# Reading a minibinder interface, one replacement at a time

The target is an HTH cro/C1-type domain-containing protein from Bacillota.

Target sequence: MPIRIRLKEILADRNMSQRELARLMQVRPNTINRLCQDNVTTAFFDTLEHICRTLDISLHELLVMEDE

Starting binder sequence: SRLLRKLRRLLRRVQRIRRRGEPVSPAVMQEFTDLSAEYHRAMPGVPIRLYPSPDQKKPVSPETTIEFLELFIRIAQ

In silico complex, binder last:
């Protein structure tokens, strides 16, 4: 069961750029860009927590398990 | 399984920490880090690895720790 990060989709739904999110979180834009790429392999708990707080979403909205 | 027992034990421990209003200690974060590594070795088909930040200066909240532990348990069962 693969886990997928929906950050790119969420930003698109809100018409928010990756750079705008990075500014709100006070992180480098590359931090957000890496999480939006199809080839992402690692994500850190504190970064994901910060995203959820900033966007007012749950972890379950940000991380989805894909069904077969 | 042994991994599931370890994950559930840690989950109960962090739930007690949350009820007491305490932060997640460095010892608990180290245990979580070690279990995350063990989890990812046991689940090689999962394409994204989830870890505590190696350079983290602040611990992740008890609430977030619980959410990740619940996710790991859900995938492993």
């Amino acid at each position: 069961m693969p886990i997928r990060i929906r950050l790119k989709e969420i930003l698109a739904d809100r018409n928010m750029s990756q750079r705008e999110l990075a500014r709100l979180m006070q992180v480098r834009p590359n931090t957000i860009n890496r999480l939006c790429q199809d080839n992402v392999t690692t994500a850190f708990f504190d970064t994901l927590e910060h995203i959820c707080r900033t966007l007012d979403i749950s972890l379950h909205e940000l991380l989805v398990m894909e069904d077969e | 399984s042994r991994l599931l027992r370890k994950l559930r034990r840690l989950l109960r421990r962090v739930q007690r920490i949350r009820r007491r209003g305490e932060p997640v200690s460095p010892a608990v974060m180290q245990e979580f880090t070690d279990l995350s590594a063990e989890y990812h070795r046991a689940m090689p088909g999962v394409p994204i690895r989830l870890y505590p930040s190696p350079d983290q200066k602040k611990p992740v909240s008890p609430e977030t720790t619980i959410e990740f532990l619940e996710l790991f348990i859900r995938i492993a069962q």

No experiment stands behind these structures or binding outcomes; all are computed predictions.

## Val60Leu

Problem: Val60, in a binder loop, rests against the target's Phe45 and Asp46. With Val60Leu, does the binder become less sticky toward the target?

Solution: No, it is predicted to become far stickier. Leucine keeps both contacts and also reaches target Glu49. Elsewhere, binder Ser36 meets target Phe45, binder Ile48 meets target Thr42, and binder Glu67 hydrogen-bonds to the backbone of target Leu59. The longer nonpolar side chain probably fills space that valine leaves open. This design becomes the incumbent, the best so far, on which the next replacement is made.

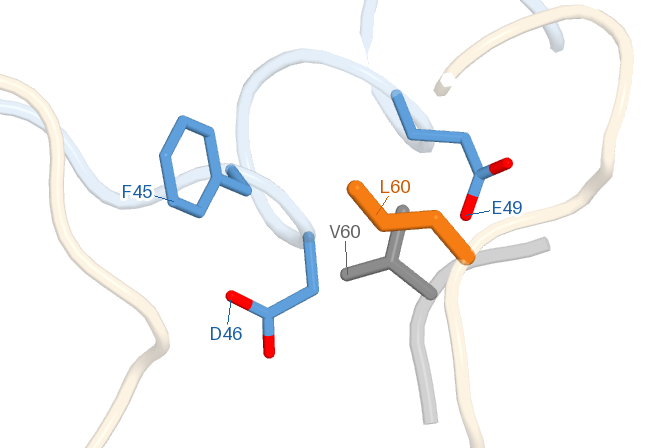
Val60Leu beside target Phe45, Asp46 and Glu49, with the old side chain gray, the new one orange and the target's residues blue. Only one of the repeated predictions is pictured each time, with dashes for its possible hydrogen bonds; the discussion ignores those that don't recur across predictions.

## Ser53Asn

Problem: The binder's loop residue Ser53 touches target Phe44 and hydrogen-bonds to target Asp46 through both backbone and side chain. What does Ser53Asn do to target engagement?

Solution: Predicted engagement is about unchanged. Asparagine touches both residues and still hydrogen-bonds to Asp46, though the backbone bond goes. Added packing may offset that loss. The incumbent keeps serine.

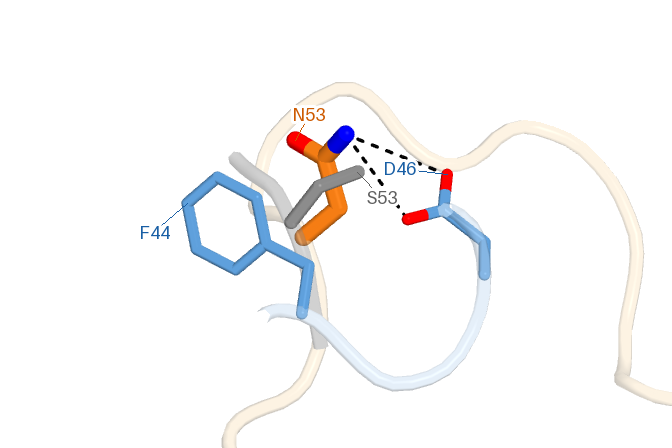
Ser53Asn with target Phe44 and Asp46.

## Gln56Tyr

Problem: Gln56, in the same binder loop, lies against target Asp46. If Gln56Tyr is made, would you call the result a stronger or weaker binder?

Solution: Weaker, by prediction, so glutamine stays. Tyrosine still lies against Asp46, and the contacts do not explain the decline.

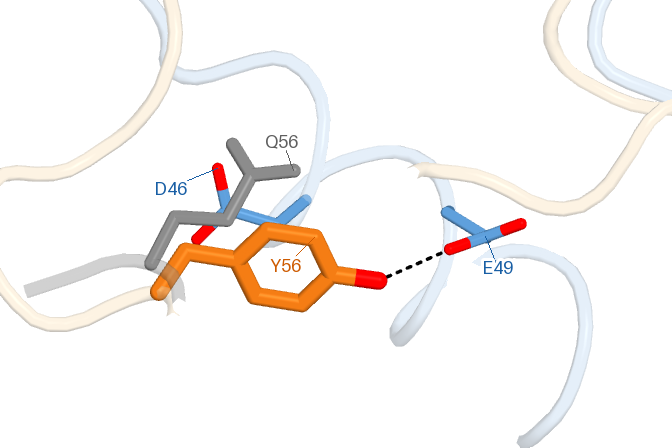
Gln56Tyr with target Asp46 and Glu49.

## Ile48Ser

Problem: Ile48, just before the binder's strand, nestles among target Ile3, Arg4, Ile5, Val40 and Thr42. If the incumbent acquires Ile48Ser, which direction does binding move?

Solution: Downward, in the model. Serine touches only Ile3, hydrogen-bonding to its backbone, and binder Ser53 loses its backbone bond to target Asp46. A small polar group apparently cannot make up for isoleucine's broad nonpolar contact. Isoleucine is retained.

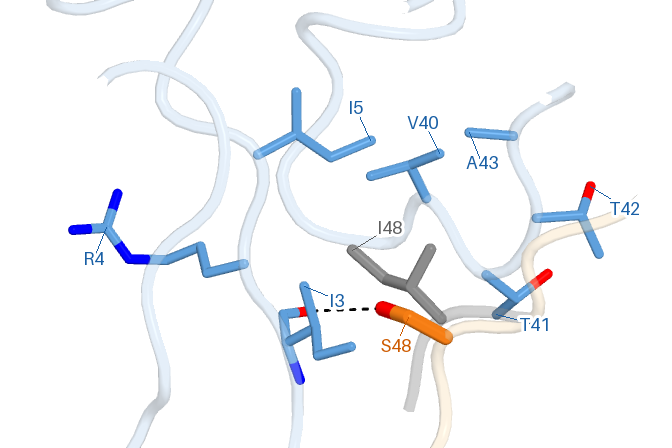
Ile48Ser among target Ile3, Arg4, Ile5 and Val40 through Ala43.

## Phe68Leu

Problem: Phe68, on the binder's third helix, presses against target Phe45, Leu48 and Leu59. If we swap in Phe68Leu, does the binder hold on any differently?

Solution: Yes, its predicted hold weakens. Leucine keeps Phe45 and Leu59 but misses Leu48, and binder Ser36, Ile48 and Leu50 also lose some contact. The larger ring likely fills this hydrophobic patch more fully, and it remains in the incumbent.

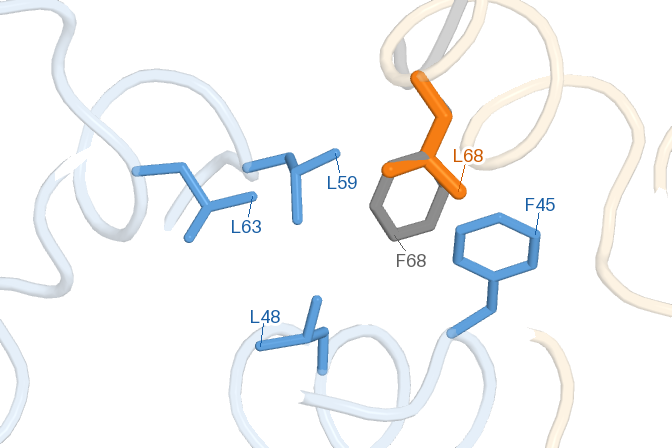
Phe68Leu with target Phe45, Leu48, Leu59 and Leu63.

## Ile75Trp

Problem: Near the end of that binder helix, Ile75 touches target Ile3 and Met65. Does Ile75Trp make the binder less sticky?

Solution: No, it is predicted to be about equally sticky. Tryptophan keeps both neighbours and adds target Leu63, while binder Leu71 picks up target Leu59 and His60. A wider contact surface need not mean a better design. The incumbent stands.

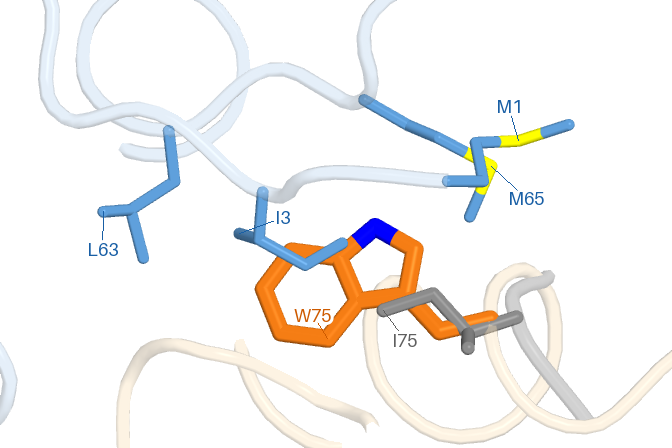
Ile75Trp with target Met1, Ile3, Leu63 and Met65.

## Leu50Glu

Problem: Leu50, in the binder's strand, sits against target Ala43 and Phe45. What consequence do you predict from Leu50Glu for target engagement?

Solution: Much weaker engagement is predicted, and the strand pairing shifts. Glutamate touches target Phe44 and makes a backbone hydrogen bond with target Phe45. Binder Pro47 now pairs with target Ala43, and binder Ile48 leaves target Arg4 and Ile5 for Phe45. The cost of burying a charge on a nonpolar surface probably drives this rearrangement. Leucine stays.

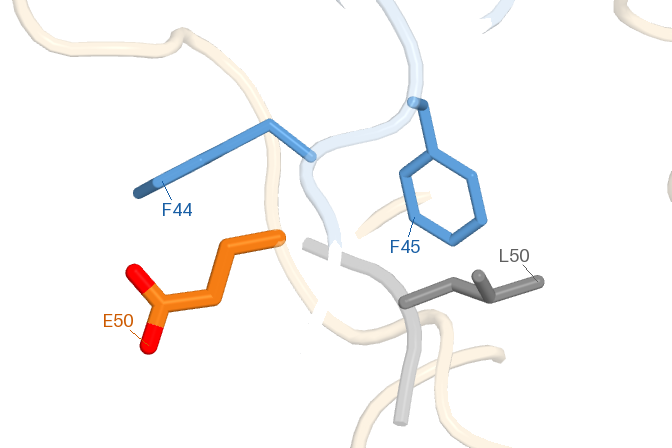
Leu50Glu with target Phe44 and Phe45, the old binder laid onto the new pose.

## Tyr51Gln

Problem: The binder's strand residue Tyr51 lies across target Thr42 and Phe44, while its backbone pairs with target Ala43 and Phe45. Would you call Tyr51Gln a stronger or weaker binder?

Solution: Stronger, by prediction, and this design is the new incumbent. Glutamine preserves the same packing partners and backbone bonds, while binder Ile48 loses target Arg4 and binder Leu50 loses target Ala43. The ring appears dispensable, but these contacts do not account for the gain.

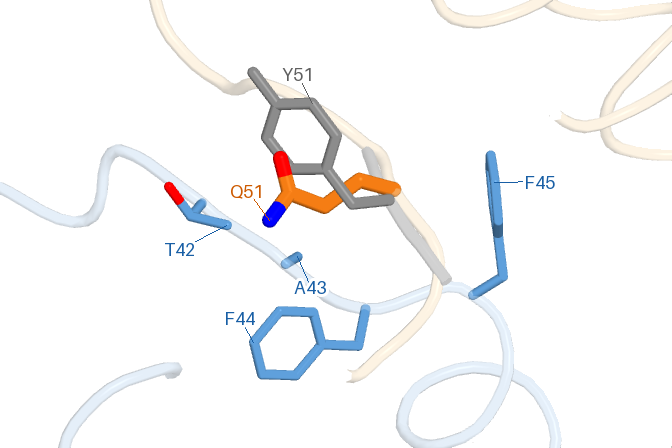
Tyr51Gln along target Thr42, Ala43, Phe44 and Phe45.

## Gln56Asn

Problem: The binder's loop residue Gln56 still leans on target Asp46. Suppose the incumbent acquires Gln56Asn: which way does binding move?

Solution: Probably nowhere; computed binding stays flat. The shorter amide still reaches Asp46, suggesting that either amide suits a position where tyrosine does worse. Glutamine is kept.

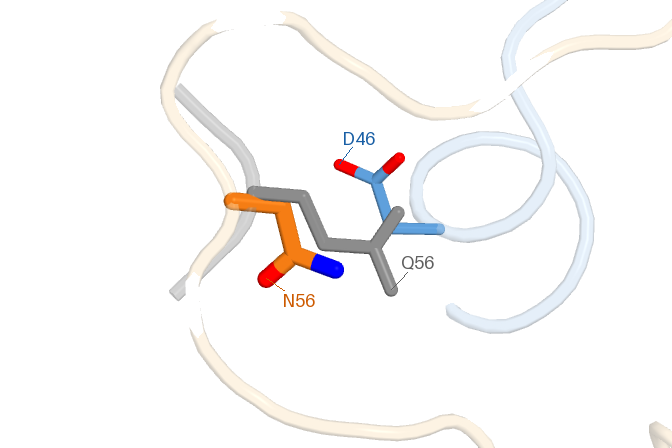
Gln56Asn with target Asp46.

## Arg49Lys

Problem: Arg49, in the binder's strand, hydrogen-bonds backbone to backbone with target Thr41 and Ala43. With Arg49Lys swapped in, does the binder hold on differently?

Solution: Not really; the modelled hold is much as before. Lysine makes the same bonds, which belong to the main chain and so presumably survive a similar side chain easily. The incumbent keeps arginine.

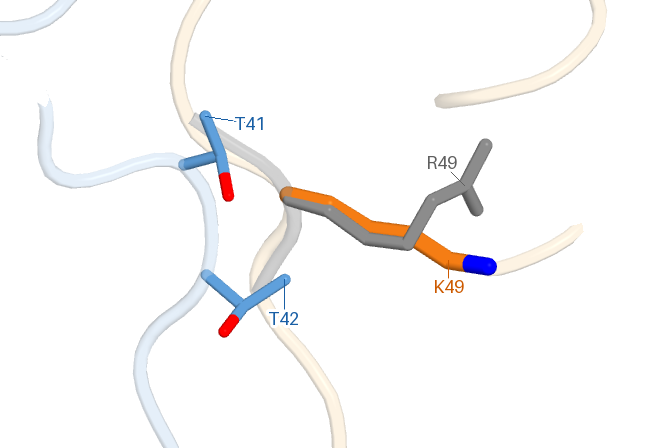
Arg49Lys with target Thr41 and Thr42.

## Tyr39Phe

Problem: Tyr39, on the binder's second helix, only grazes target Ile3. With Tyr39Phe, does the binder become less sticky?

Solution: No, it is predicted to become stickier, and the replacement is carried forward. Phenylalanine has no consistent contact with the target, but binder Ile48 gains target Ile3 and binder Leu50 gains target Leu63. Removing the hydroxyl may act indirectly, letting these nonpolar side chains settle more closely.

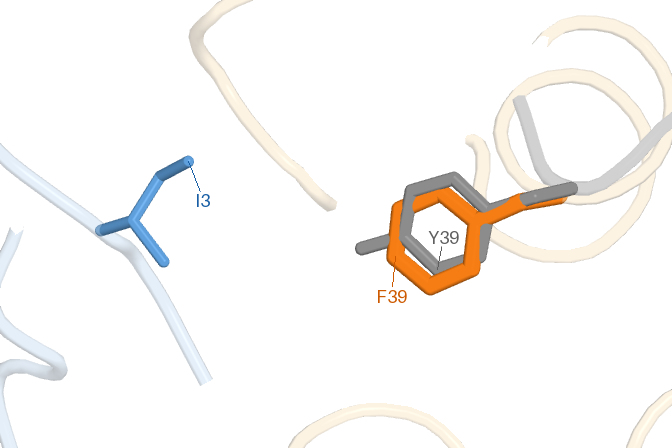
Tyr39Phe near target Ile3.

## Leu60Tyr

Problem: In the incumbent, loop residue Leu60 contacts target Phe45 and Glu49. What follows from Leu60Tyr for target engagement?

Solution: Weaker engagement is expected. Tyrosine keeps Phe45 but trades Glu49 for target Asp46, and binder Gln51 loses touch with target Thr42. The bulky, flat ring seems to fit this space less well than leucine, which stays.

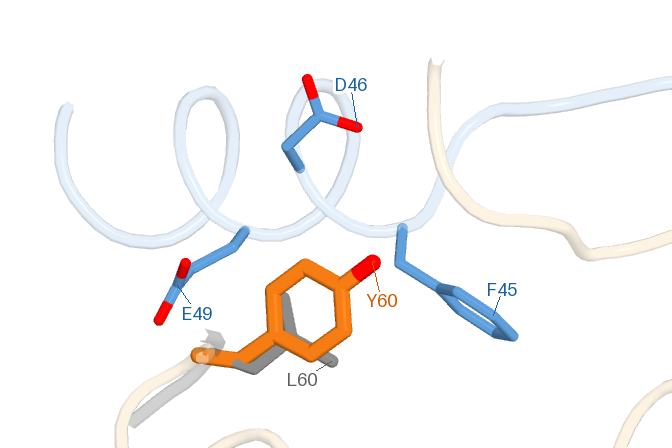
Leu60Tyr with target Phe45, Asp46 and Glu49.

## Ser61Asn

Problem: The binder's loop residue Ser61 hydrogen-bonds to target Glu49 through both backbone and side chain. Does Ser61Asn give a stronger or weaker binder?

Solution: Neither; predicted binding is comparable. Asparagine retains only the backbone bond, so the bond from serine's hydroxyl seems to add little. The incumbent is unchanged.

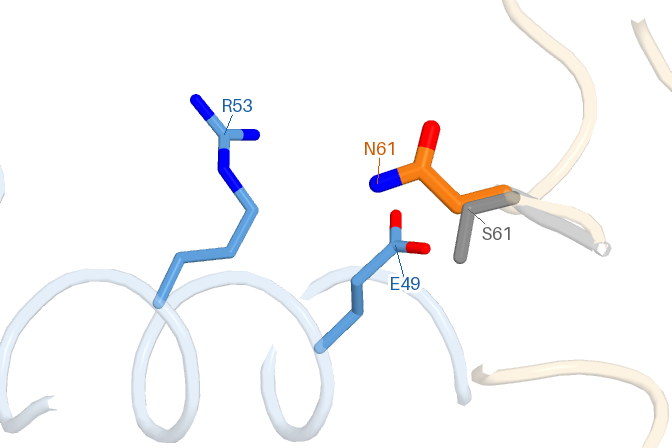
Ser61Asn with target Glu49 and Arg53.

## Leu60Lys

Problem: Return to the binder's Leu60, resting on target Phe45 and Glu49. If the incumbent acquires Leu60Lys, in which direction does binding go?

Solution: Steeply downward, in the prediction. Lysine touches Phe45 and forms a salt bridge with Glu49, but binder Thr64 loses its hydrogen bond to that glutamate. The ion pair probably cannot repay both the lost bond and the cost of pulling a charge out of water beside Phe45. Leucine remains.

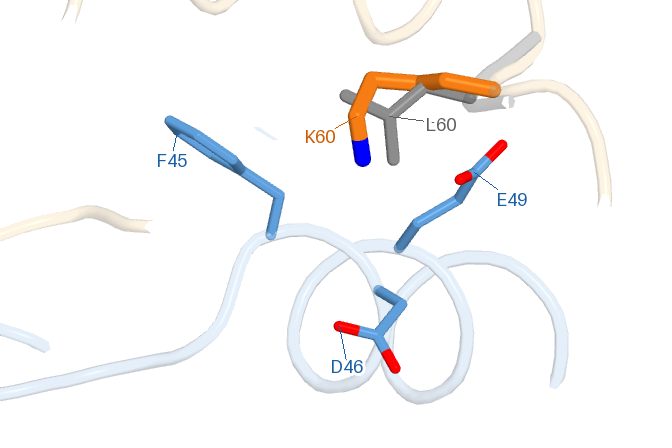
Leu60Lys with target Phe45, Asp46 and Glu49.

## Ile75Ala

Problem: The binder's helical Ile75 still meets target Ile3 and Met65. If we swap in Ile75Ala, does the hold on the target change?

Solution: Not really; it is computed to be about the same. Alanine reaches only Met65, while binder Phe39 and Leu71 take up contact with target Ile3, perhaps compensating. With tryptophan also tolerated, size seems to matter little here. Isoleucine stays.

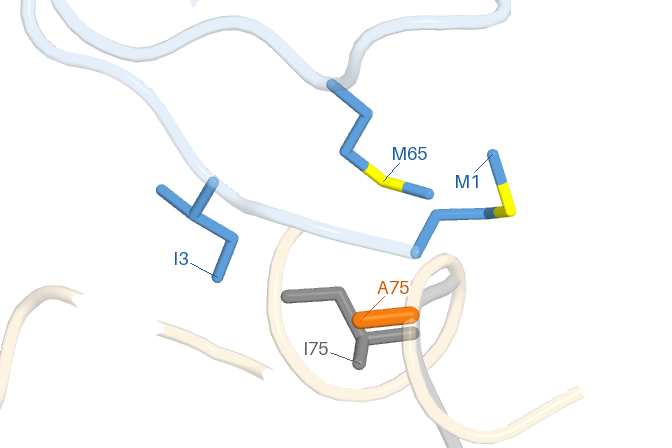
Ile75Ala with target Met1, Ile3 and Met65.

## Arg74Val

Problem: Arg74, on the binder's third helix, lies against target Met65. Is the Arg74Val design less sticky?

Solution: No, about equally sticky in the model. Valine also touches Met65, suggesting that this contact needs neither arginine's charge nor its length. The incumbent stands.

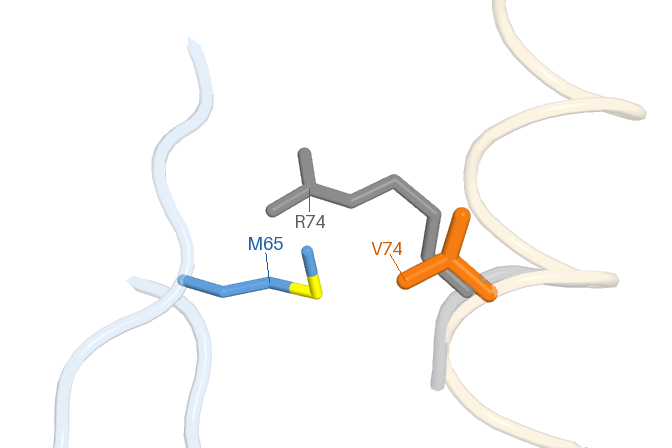
Arg74Val with target Met65.

## Arg74Leu

Problem: Arg74Leu puts leucine where the same binder arginine meets target Met65. What do you predict for target engagement?

Solution: Essentially no change in computed engagement. Leucine maintains the Met65 contact, and although it generally suits helices better than valine does, no advantage emerges. Arginine is retained.

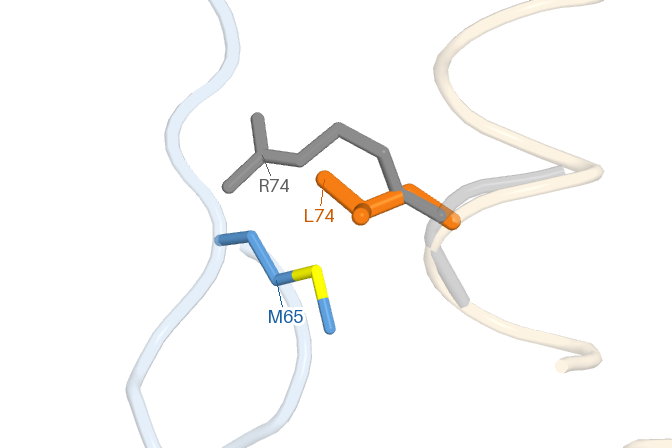
Arg74Leu with target Met65.

## Arg74Lys

Problem: Arg74Lys preserves the positive charge where the binder's Arg74 touches target Met65. Would you call the result stronger or weaker?

Solution: Neither; the prediction is comparable to the incumbent's. Lysine touches Met65 too, and binder Lys58 comes near the like-charged target Arg53 without evident net cost. This contact appears undemanding, and arginine stays.

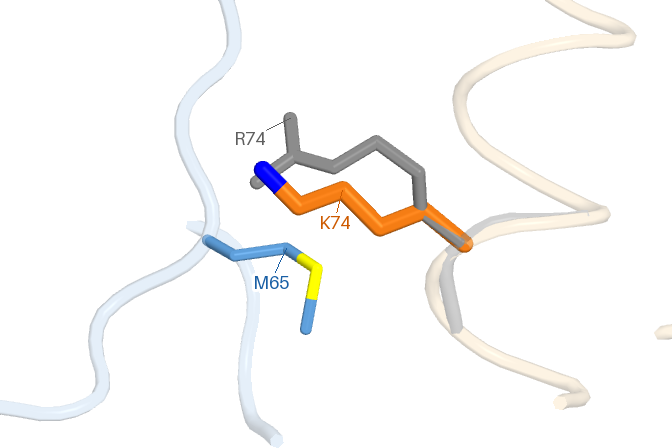
Arg74Lys with target Met65.

## Tyr39Phe+Tyr51Gln+Val60Leu

The best design overall carries Tyr39Phe+Tyr51Gln+Val60Leu. It is predicted to bind far better than the starting binder, and its interface is modelled with confidence.

Final binder sequence: SRLLRKLRRLLRRVQRIRRRGEPVSPAVMQEFTDLSAEFHRAMPGVPIRLQPSPDQKKPLSPETTIEFLELFIRIAQ

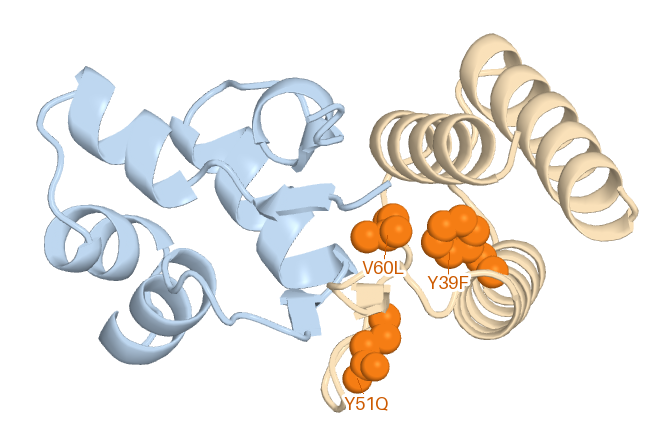
The whole final complex, with the target pale blue, the binder pale orange and the side chains of Tyr39Phe+Tyr51Gln+Val60Leu as orange spheres.

## What this target wants from a binder

The predictions favor nonpolar cover around the target's Phe45, supplied by binder Leu50, Leu60 and Phe68, with Phe32, Pro52 and Phe72 also in contact but untested. Leucine outranks valine, tyrosine and lysine at binder position 60, and phenylalanine outranks leucine at 68. Binder position 48 does better with isoleucine than serine against the target's Ile3 to Ile5.

The favored designs also pair the backbone of binder residues 49 and 51 with target Thr41, Ala43 and Phe45, and offer hydrogen bonds to target Asp46 and Glu49 from binder Ser53, Ser61 and Thr64. Glutamine at binder position 51 and phenylalanine at 39 each outrank tyrosine, for less certain reasons. Binder positions 74 and 75 accept varied side chains, and 49, 53, 56 and 61 accept conservative replacements, all without predicted gain.

The predictions argue against shrinking the binder's Ile48 or Phe68 and against tyrosine at 56 or 60. Most strongly, they disfavor the charges tried beside target Phe45, glutamate at binder position 50 and lysine at 60, even when a salt bridge forms.